# Nanobody substitutions against a heavy-metal-associated domain

The target is a heavy-metal-associated domain-containing protein from Micromonosporaceae.

Target sequence: MHEAVTYHLIVSGLSGVLDAVSVNDTLQGLPGVHHAHTSARTGRCVVDADPTTCDPQQLATALTIAGYPTEVEHP

Starting nanobody, numbered sequentially along the chain: QVQLQESGGGLVQAGGSLRLSCAASGSSFSLYEMDWDRQAPGKQRELVATIASSGNAYYADSVKGRFTISRDNAKNTVYLQMNSLKPEDTAVYYCNATRLSPRAPEEEYWGQGTQVTVSS

The predicted pose of the binder on its target:
Amino acid sequence: MHEAVTYHLIVSGLSGVLDAVSVNDTLQGLPGVHHAHTSARTGRCVVDADPTTCDPQQLATALTIAGYPTEVEHP
Amino acid sequence: QVQLQESGGGLVQAGGSLRLSCAASGSSFSLYEMDWDRQAPGKQRELVATIASSGNAYYADSVKGRFTISRDNAKNTVYLQMNSLKPEDTAVYYCNATRLSPRAPEEEYWGQGTQVTVSS
Repeated sequence: MHEAVTYHLIVSGLSGVLDAVSVNDTLQGLPGVHHAHTSARTGRCVVDADPTTCDPQQLATALTIAGYPTEVEHP
Repeated sequence: QVQLQESGGGLVQAGGSLRLSCAASGSSFSLYEMDWDRQAPGKQRELVATIASSGNAYYADSVKGRFTISRDNAKNTVYLQMNSLKPEDTAVYYCNATRLSPRAPEEEYWGQGTQVTVSS
């Protein structure tokens, strides 16, 4: 039984709150993403997602392509 | 509710080392990401290092290879080992505890800061 999970990402290139909003908007347009919250200060990003349709590396890749170099944070 | 108290700051010669500590009071320390930020006179506060509840650490480019963040969950303490200090590292260093949630408001707590002064 698949339930929503929280993925953790580290995002670079944030200059302020508007960049954090842009990151959240990018993530919310991707399949399987339910909610996202990004800290402009630390670059930490938490994503509530459906693990059967959403892979955390795909999220990191999408943000990197959007101009925000991003890594998946290991557990 | 988390309360944070930094210690270990002081005056040190360039090339020297200091170890900062940040003691947390309250339960559930292991659930928080812990950070060190710094603010030099006339500059904006900047992230220095962050360590996840899992122990994964990330650093600002300006300190990579010189600074190490670590945590001891049994002691509710986070540390910043600062080696090869430069005058540019002079700042007030702040400890932060953060808990992010995609569905709930962020929890964030700050210490009062400890001064680090690096003389040439």

All structures and outcomes described here are computational predictions, and none has been confirmed by experiment.

## Round 1: N to I at position 96

The predicted result of N to I at position 96 is improved binding. In the binder's CDR3 loop, N96 hydrogen bonds to target R41, whereas I96 rests against it. Binder L100 also gains contact with target S39, and binder R103 a hydrogen bond to target H35. A compact nonpolar group plausibly suits the hydrocarbon portion of R41. This variant becomes the incumbent, the design on which further substitutions are made.

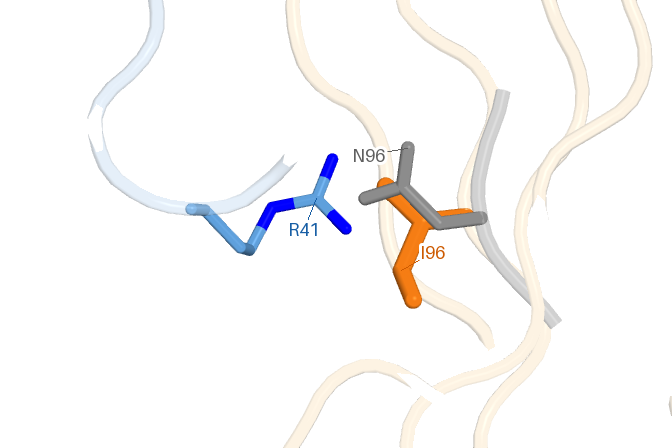
N to I at position 96, with the old side chain gray, the new one orange and target R41 blue. Each close-up shows one of several predicted models, with close polar atoms joined by dashes; the text goes by what most predictions agree on, which may be fewer bonds.

## Round 2: I to N at position 96, L to Y at position 100

Restoring N96 while introducing Y100 amounts to a loss for predicted binding. N96 recovers its hydrogen bond to target R41. Binder L100 lies against target H37, S39, R44 and V46; tyrosine gives up H37 and hydrogen bonds to target T42. The reversion alone could explain the loss, leaving the tyrosine's effect uncertain. The incumbent keeps I96 and L100.

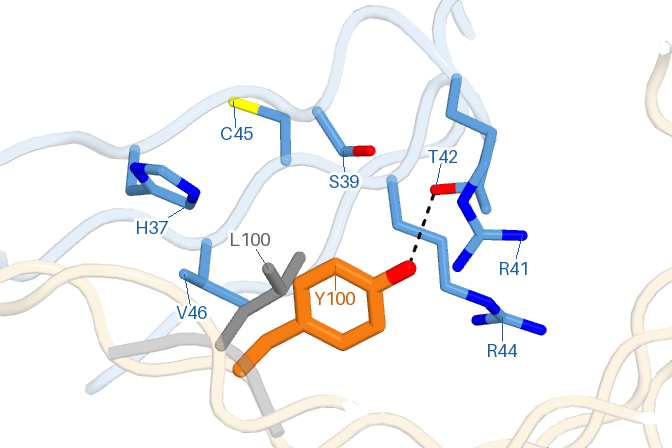
L to Y at position 100, among target H37, S39, T42, R44 and V46.

## Round 3: P to N at position 102

P to N at position 102 appears to hurt modelled binding. This CDR3 proline touches target H35, V46 and D48. Asparagine trades the V46 packing for hydrogen bonds to the backbone of target H37 and V46, while binder T98 and R103 lose their hydrogen bonds to the target. Proline's rigid ring may hold the loop in a shape worth more than the new bonds. P102 stays.

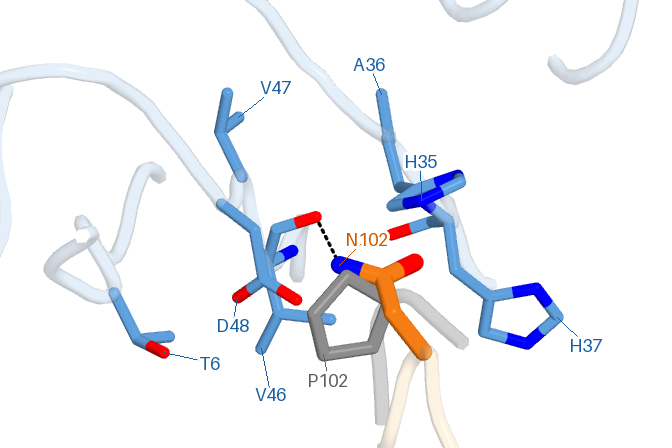
P to N at position 102, near target H35, H37, V46 and D48.

## Round 4: I to V at position 51, R to Y at position 103

Once V51 and Y103 are introduced, the predicted interaction strengthens. In CDR2, either residue at position 51 only grazes target R44. In CDR3, R103 forms a salt bridge with target D48 and a hydrogen bond with target H35; Y103 lies against both and hydrogen bonds to D48. An aromatic ring with a hydroxyl seems suited to this histidine and aspartate pair, although neither substitution is tested alone. Both enter the incumbent.

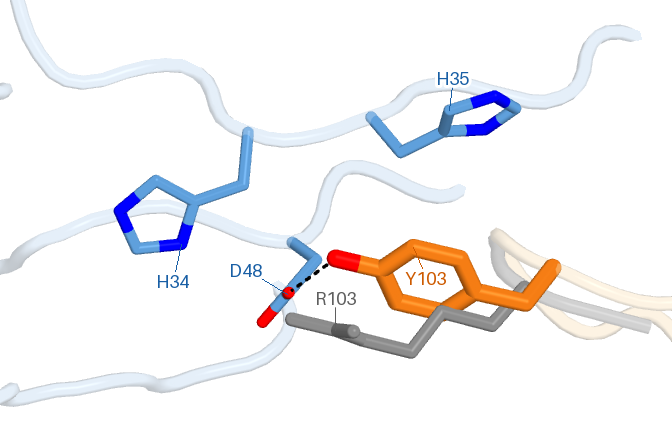
R to Y at position 103, beside target H34, H35 and D48.

## Round 5: Y to R at position 58

The computed result of Y to R at position 58 is poorer binding. The CDR2 tyrosine contacts target I10 and E73. Arginine keeps I10, loses E73 and hydrogen bonds to the backbone of target T42, but brings a positive charge close to target R44. Repulsion between the arginines is a likely cost, and Y58 is retained.

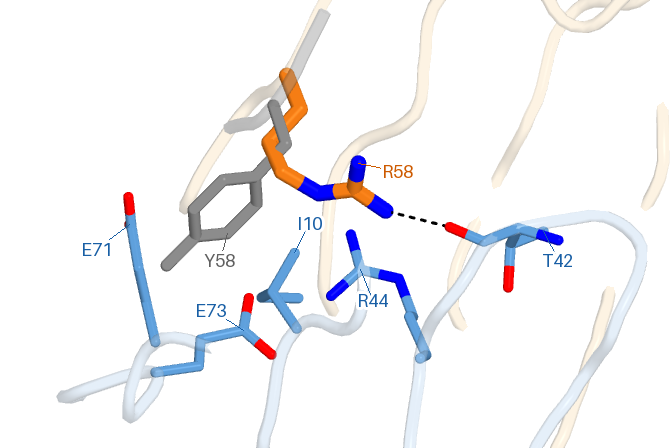
Y to R at position 58, with target I10, T42, R44 and E73.

## Round 6: T to R at position 98

T to R at position 98 represents a large loss for predicted binding. T98, in CDR3, hydrogen bonds to target R41. The variant cannot be placed reliably on the target, so its contacts are unknown, but a long, positive side chain could both crowd and repel R41. The incumbent stands.

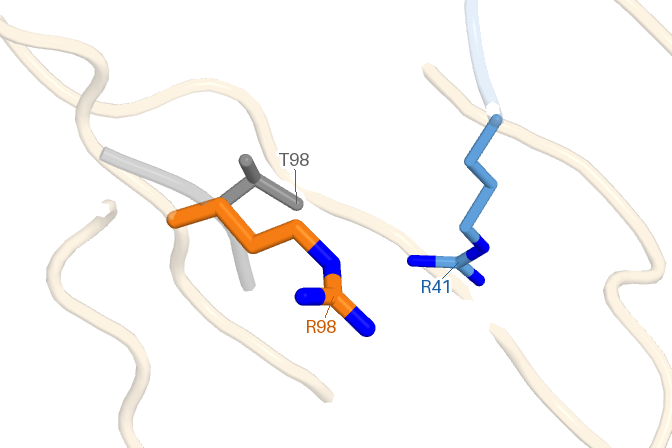
T to R at position 98, beside target R41.

## Round 7: E to D at position 33, Y to R at position 58

Together, D33 and R58 seem to matter little for predicted binding. R58 again sits near the like charge of target R44. In CDR1, E33 simply rests against R44, whereas the shorter D33 adds a salt bridge. Since R58 alone is unfavorable in the same background, D33 appears to offset its cost. Neither substitution is adopted in this round.

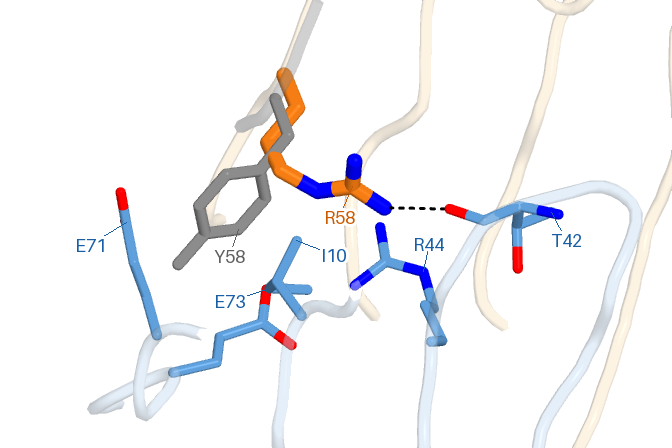
Y to R at position 58, near target I10, T42, R44 and E73.

## Round 8: E to D at position 33, E to L at position 106

With D33 and L106 in place, the modelled interaction strengthens. D33 again adds a salt bridge to target R44. In CDR3, E106 only brushes target H37 and S39, and L106 only H37. Nearby, the backbones of binder S101 and A104 gain hydrogen bonds to target H37, and binder L100 reaches target C45. Round 7 suggests that D33 contributes, but the share due to L106 is unresolved. Both are carried forward.

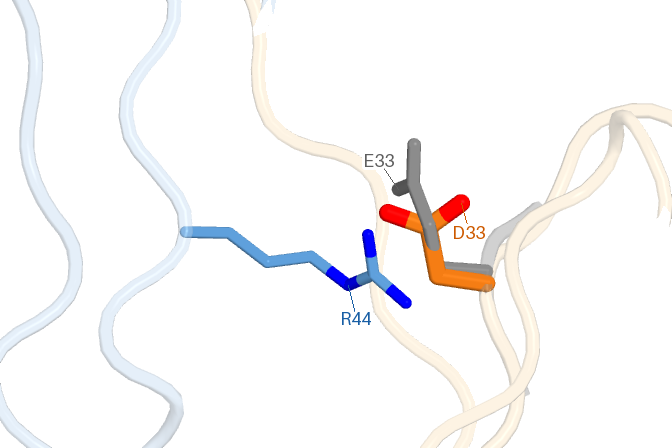
E to D at position 33, beside target R44.

## Round 9: S to N at position 101

For S to N at position 101, the prediction is poorer binding. Both residues hydrogen bond to target H37 through the CDR3 backbone, so the contacts do not explain the difference. The incumbent keeps S101.

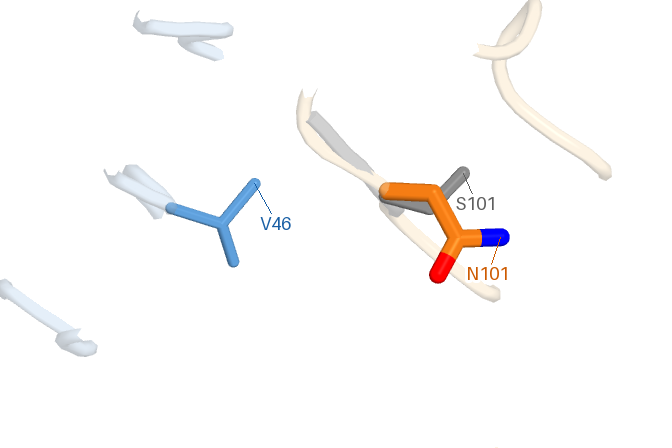
S to N at position 101, shown with target V46.

## Round 10: D to Y at position 33, I to Y at position 96

Tyrosines at positions 33 and 96 constitute a large loss for computed binding. Y33 still touches target R44 and adds a hydrogen bond to target H8, but forfeits the salt bridge. Y96 contacts target R41 as isoleucine does, yet binder E108 loses its salt bridge to R41, and binder L47 its contact with target T42. The bulky rings probably disrupt charge pairing at both arginines, though their effects cannot be separated. Neither is kept.

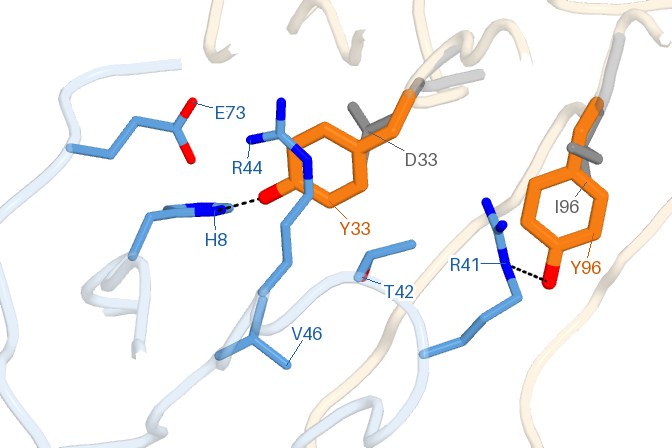
D to Y at position 33 and I to Y at position 96, with target H8, R41, T42 and R44.

## Round 11: L to Y at position 100, E to L at position 108

The combination of Y100 and L108 appears to hurt predicted binding severely. In the incumbent's CDR3, L100 nestles among target H37, R44, C45 and V46, and E108 forms a salt bridge with target R41. No dependable arrangement emerges for the variant. Crowding at position 100, the missing charge at 108, or both may be responsible, and the pair is discarded.

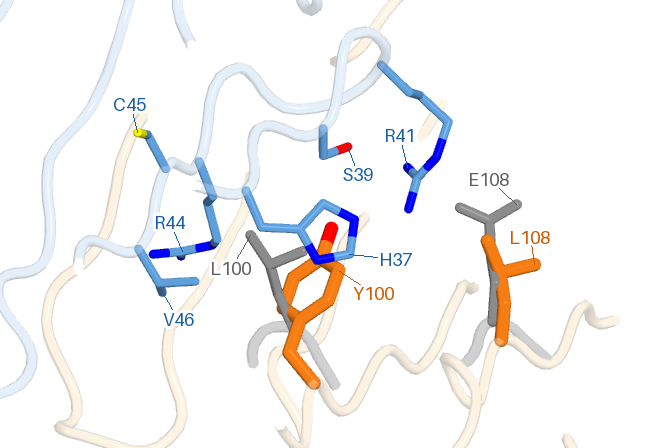
L to Y at position 100 and E to L at position 108, overlaid on the earlier design's pose with target H37, R41, R44 and V46.

## Round 12: Y to Q at position 103

Once Y to Q at position 103 is introduced, the computed interaction weakens. Glutamine touches and hydrogen bonds to target H35, but lacks tyrosine's packing and hydrogen bond with target D48. The backbone bond from binder P102 to H35 also disappears. This position seems to benefit from engaging both target residues, and Y103 remains.

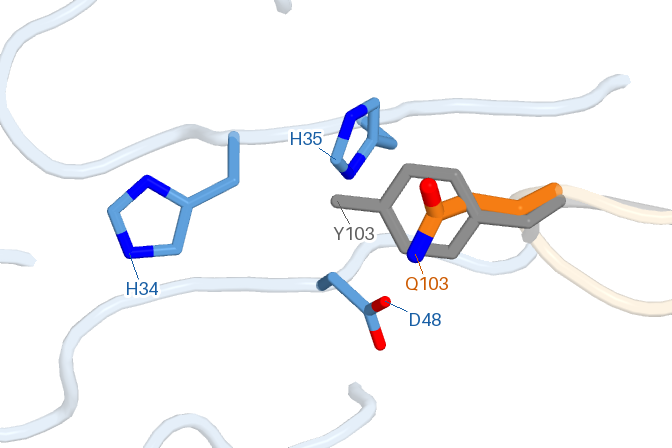
Y to Q at position 103, beside target H34, H35 and D48.

## Round 13: A to V at position 52, L to V at position 106

The predicted result of valines at positions 52 and 106 is much poorer binding. Before and after, CDR2 position 52 only skims target R44 and E73, and CDR3 position 106 target H37, so direct contacts explain little. However, binder T50 loses its packing against R44, and binder N56 against E73. A branched residue at 52 might displace these neighbors, although V106 could also contribute. The incumbent is unchanged.

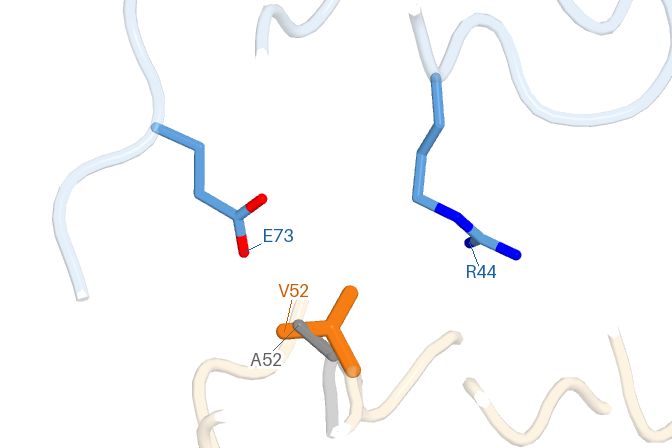
A to V at position 52, near target R44 and E73.

## Round 14: N to I at position 56

N to I at position 56 is essentially neutral for predicted binding. This CDR2 asparagine rests on target E73 and hydrogen bonds to the backbone of target H74. Isoleucine retains only the E73 contact, suggesting that the bond is dispensable or that nonpolar packing replaces it. N56 stays.

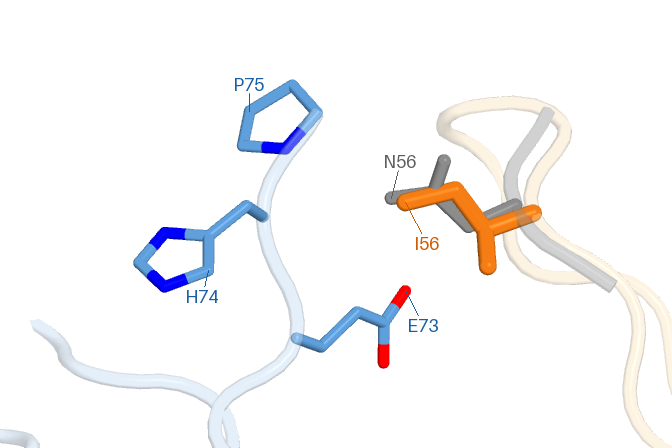
N to I at position 56, with target E73, H74 and P75.

## Round 15: A to D at position 52, N to T at position 56

D52 with T56 seems to damage modelled binding greatly. In the incumbent, A52 lies at the fringe of target R44 and E73, and N56 contacts target E73 and H74. The variant's placement is too uncertain to assign contacts. Because position 56 tolerates isoleucine, suspicion falls on D52, which may be too large or may repel E73, but its effect is not isolated. Both substitutions are dropped.

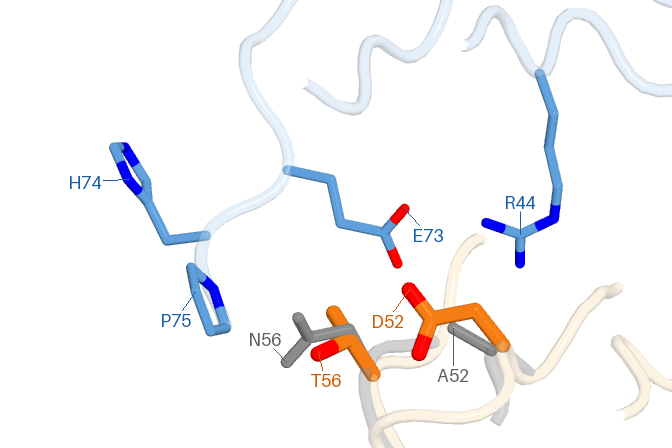
A to D at position 52 and N to T at position 56, overlaid on the earlier design's pose with target R44, E73 and H74.

## Round 16: P to G at position 102, E to I at position 108

When G102 and I108 are introduced, the predicted interaction weakens sharply. The pair removes the proline ring that meets target V46 and D48 and the carboxylate that pairs with target R41, and no trustworthy complex results. A more flexible CDR3 and a lost salt bridge are both plausible causes. P102 and E108 are retained.

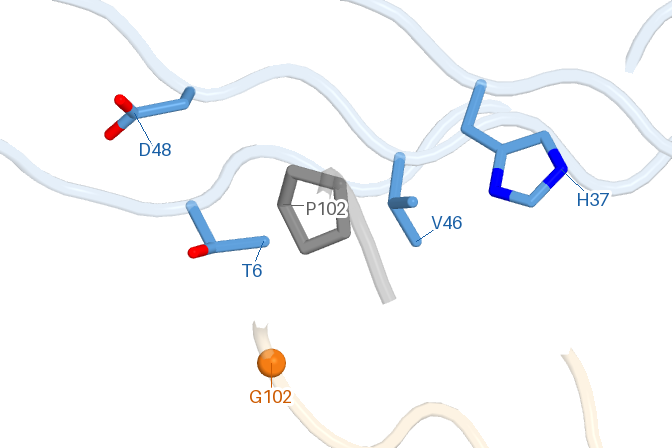
P to G at position 102, overlaid on the earlier design's pose with target T6, H37, V46 and D48.

## Round 17: S to P at position 101

For S to P at position 101, the computed outcome is much poorer binding. The backbone of S101 hydrogen bonds to target H37, whereas proline makes no consistent target contact. The binder shifts, with its L100 leaving target C45 and its P102 leaving target D48. Proline lacks an amide hydrogen and restricts the backbone, either of which could unsettle this loop. S101 is kept.

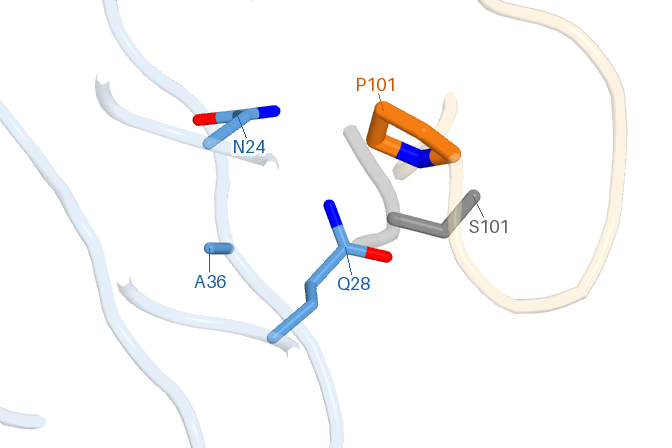
S to P at position 101, with the old binder overlaid on the new pose and target N24, Q28 and A36 shown.

## Round 18: T to Y at position 50, V to E at position 51

Y50 and E51 together amount to little change in predicted binding. In CDR2, T50 touches and hydrogen bonds to target R44; tyrosine loses the bond but lies against both target T42 and R44. V51 scarcely reaches R44, and E51 has no persistent target contact. Broader packing may compensate for the lost bond, though the pairing leaves this uncertain. The incumbent keeps T50 and V51.

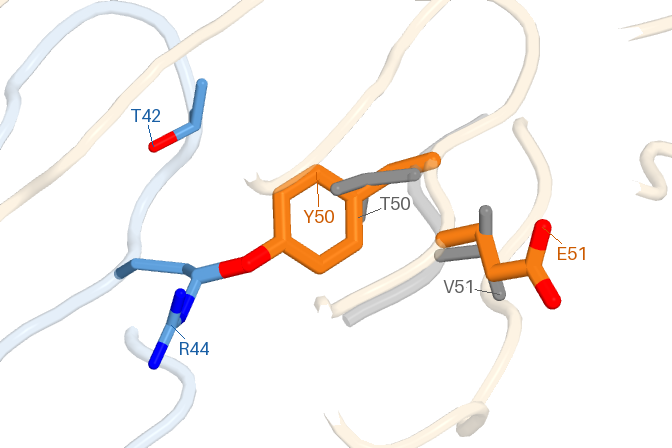
T to Y at position 50 and V to E at position 51, with target T42 and R44.

## Round 19: Y to V at position 58

Y to V at position 58 seems hardly to affect modelled binding. Valine preserves the contact with target I10 and gives up target E73. The aromatic ring thus appears dispensable, which supports charge repulsion as the explanation for arginine's cost in round 5. Y58 stays in the incumbent.

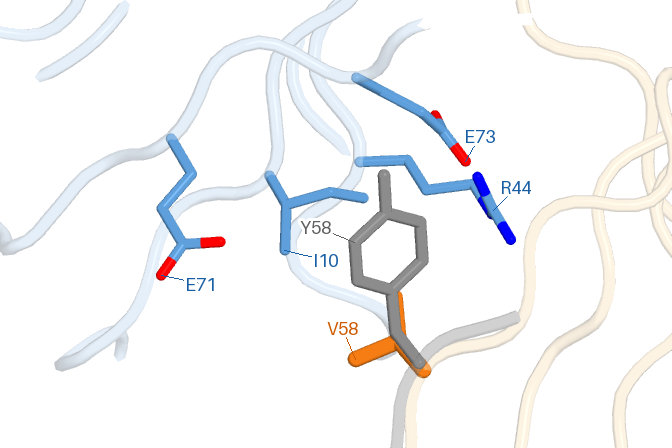
Y to V at position 58, near target I10, R44, E71 and E73.

## The resulting design and the target's preferences

The best design overall is the incumbent established in round 8. It carries E to D at position 33, I to V at position 51, N to I at position 96, R to Y at position 103 and E to L at position 106. Its predicted binding is far better than that of the starting nanobody, and its interface is modelled with confidence.

Final sequence: QVQLQESGGGLVQAGGSLRLSCAASGSSFSLYDMDWDRQAPGKQRELVATVASSGNAYYADSVKGRFTISRDNAKNTVYLQMNSLKPEDTAVYYCIATRLSPYAPLEEYWGQGTQVTVSS

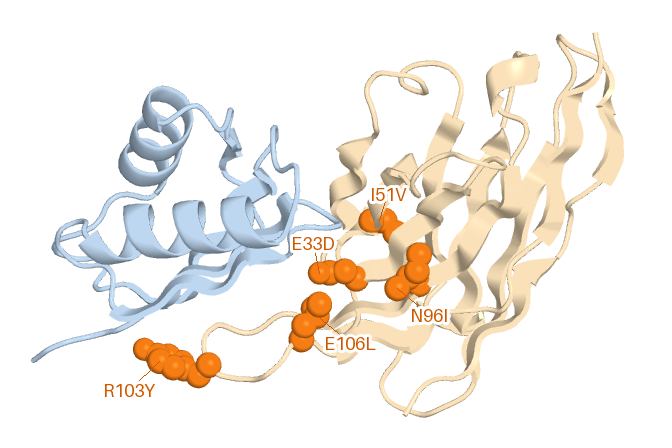
The whole final complex, with the target pale blue, the binder pale orange and side chains that differ from the start as orange spheres.

The predictions favor a binder that meets target R41 and R44 with acidic groups and moderately sized nonpolar ones. Around R41, binder D35, D37 and E108 supply salt bridges, T98 a hydrogen bond, and I96 and W110 packing, although D35, D37 and W110 are never varied. At R44, the preferred partner is a short acid at binder position 33, accompanied by contacts from T50 and L100.

Along the target strands bearing H35, H37, V46 and D48, the predictions favor a CDR3 with leucine at 100, serine at 101, proline at 102 and tyrosine at 103. This stretch combines close packing with backbone hydrogen bonds to the target histidines, so its shape probably matters alongside its side chains. CDR2 is more permissive, accepting some substitutions at positions 50, 51, 56 and 58 with little predicted gain or loss.

The predictions disfavor arginine at binder positions 58 and 98, close to the target's own positive charges, and every tested replacement of S101 or P102. They also argue against enlarging A52, removing the acid at 108, or placing tyrosine at 33, 96 or 100, although these cautions rest on paired substitutions and are less certain.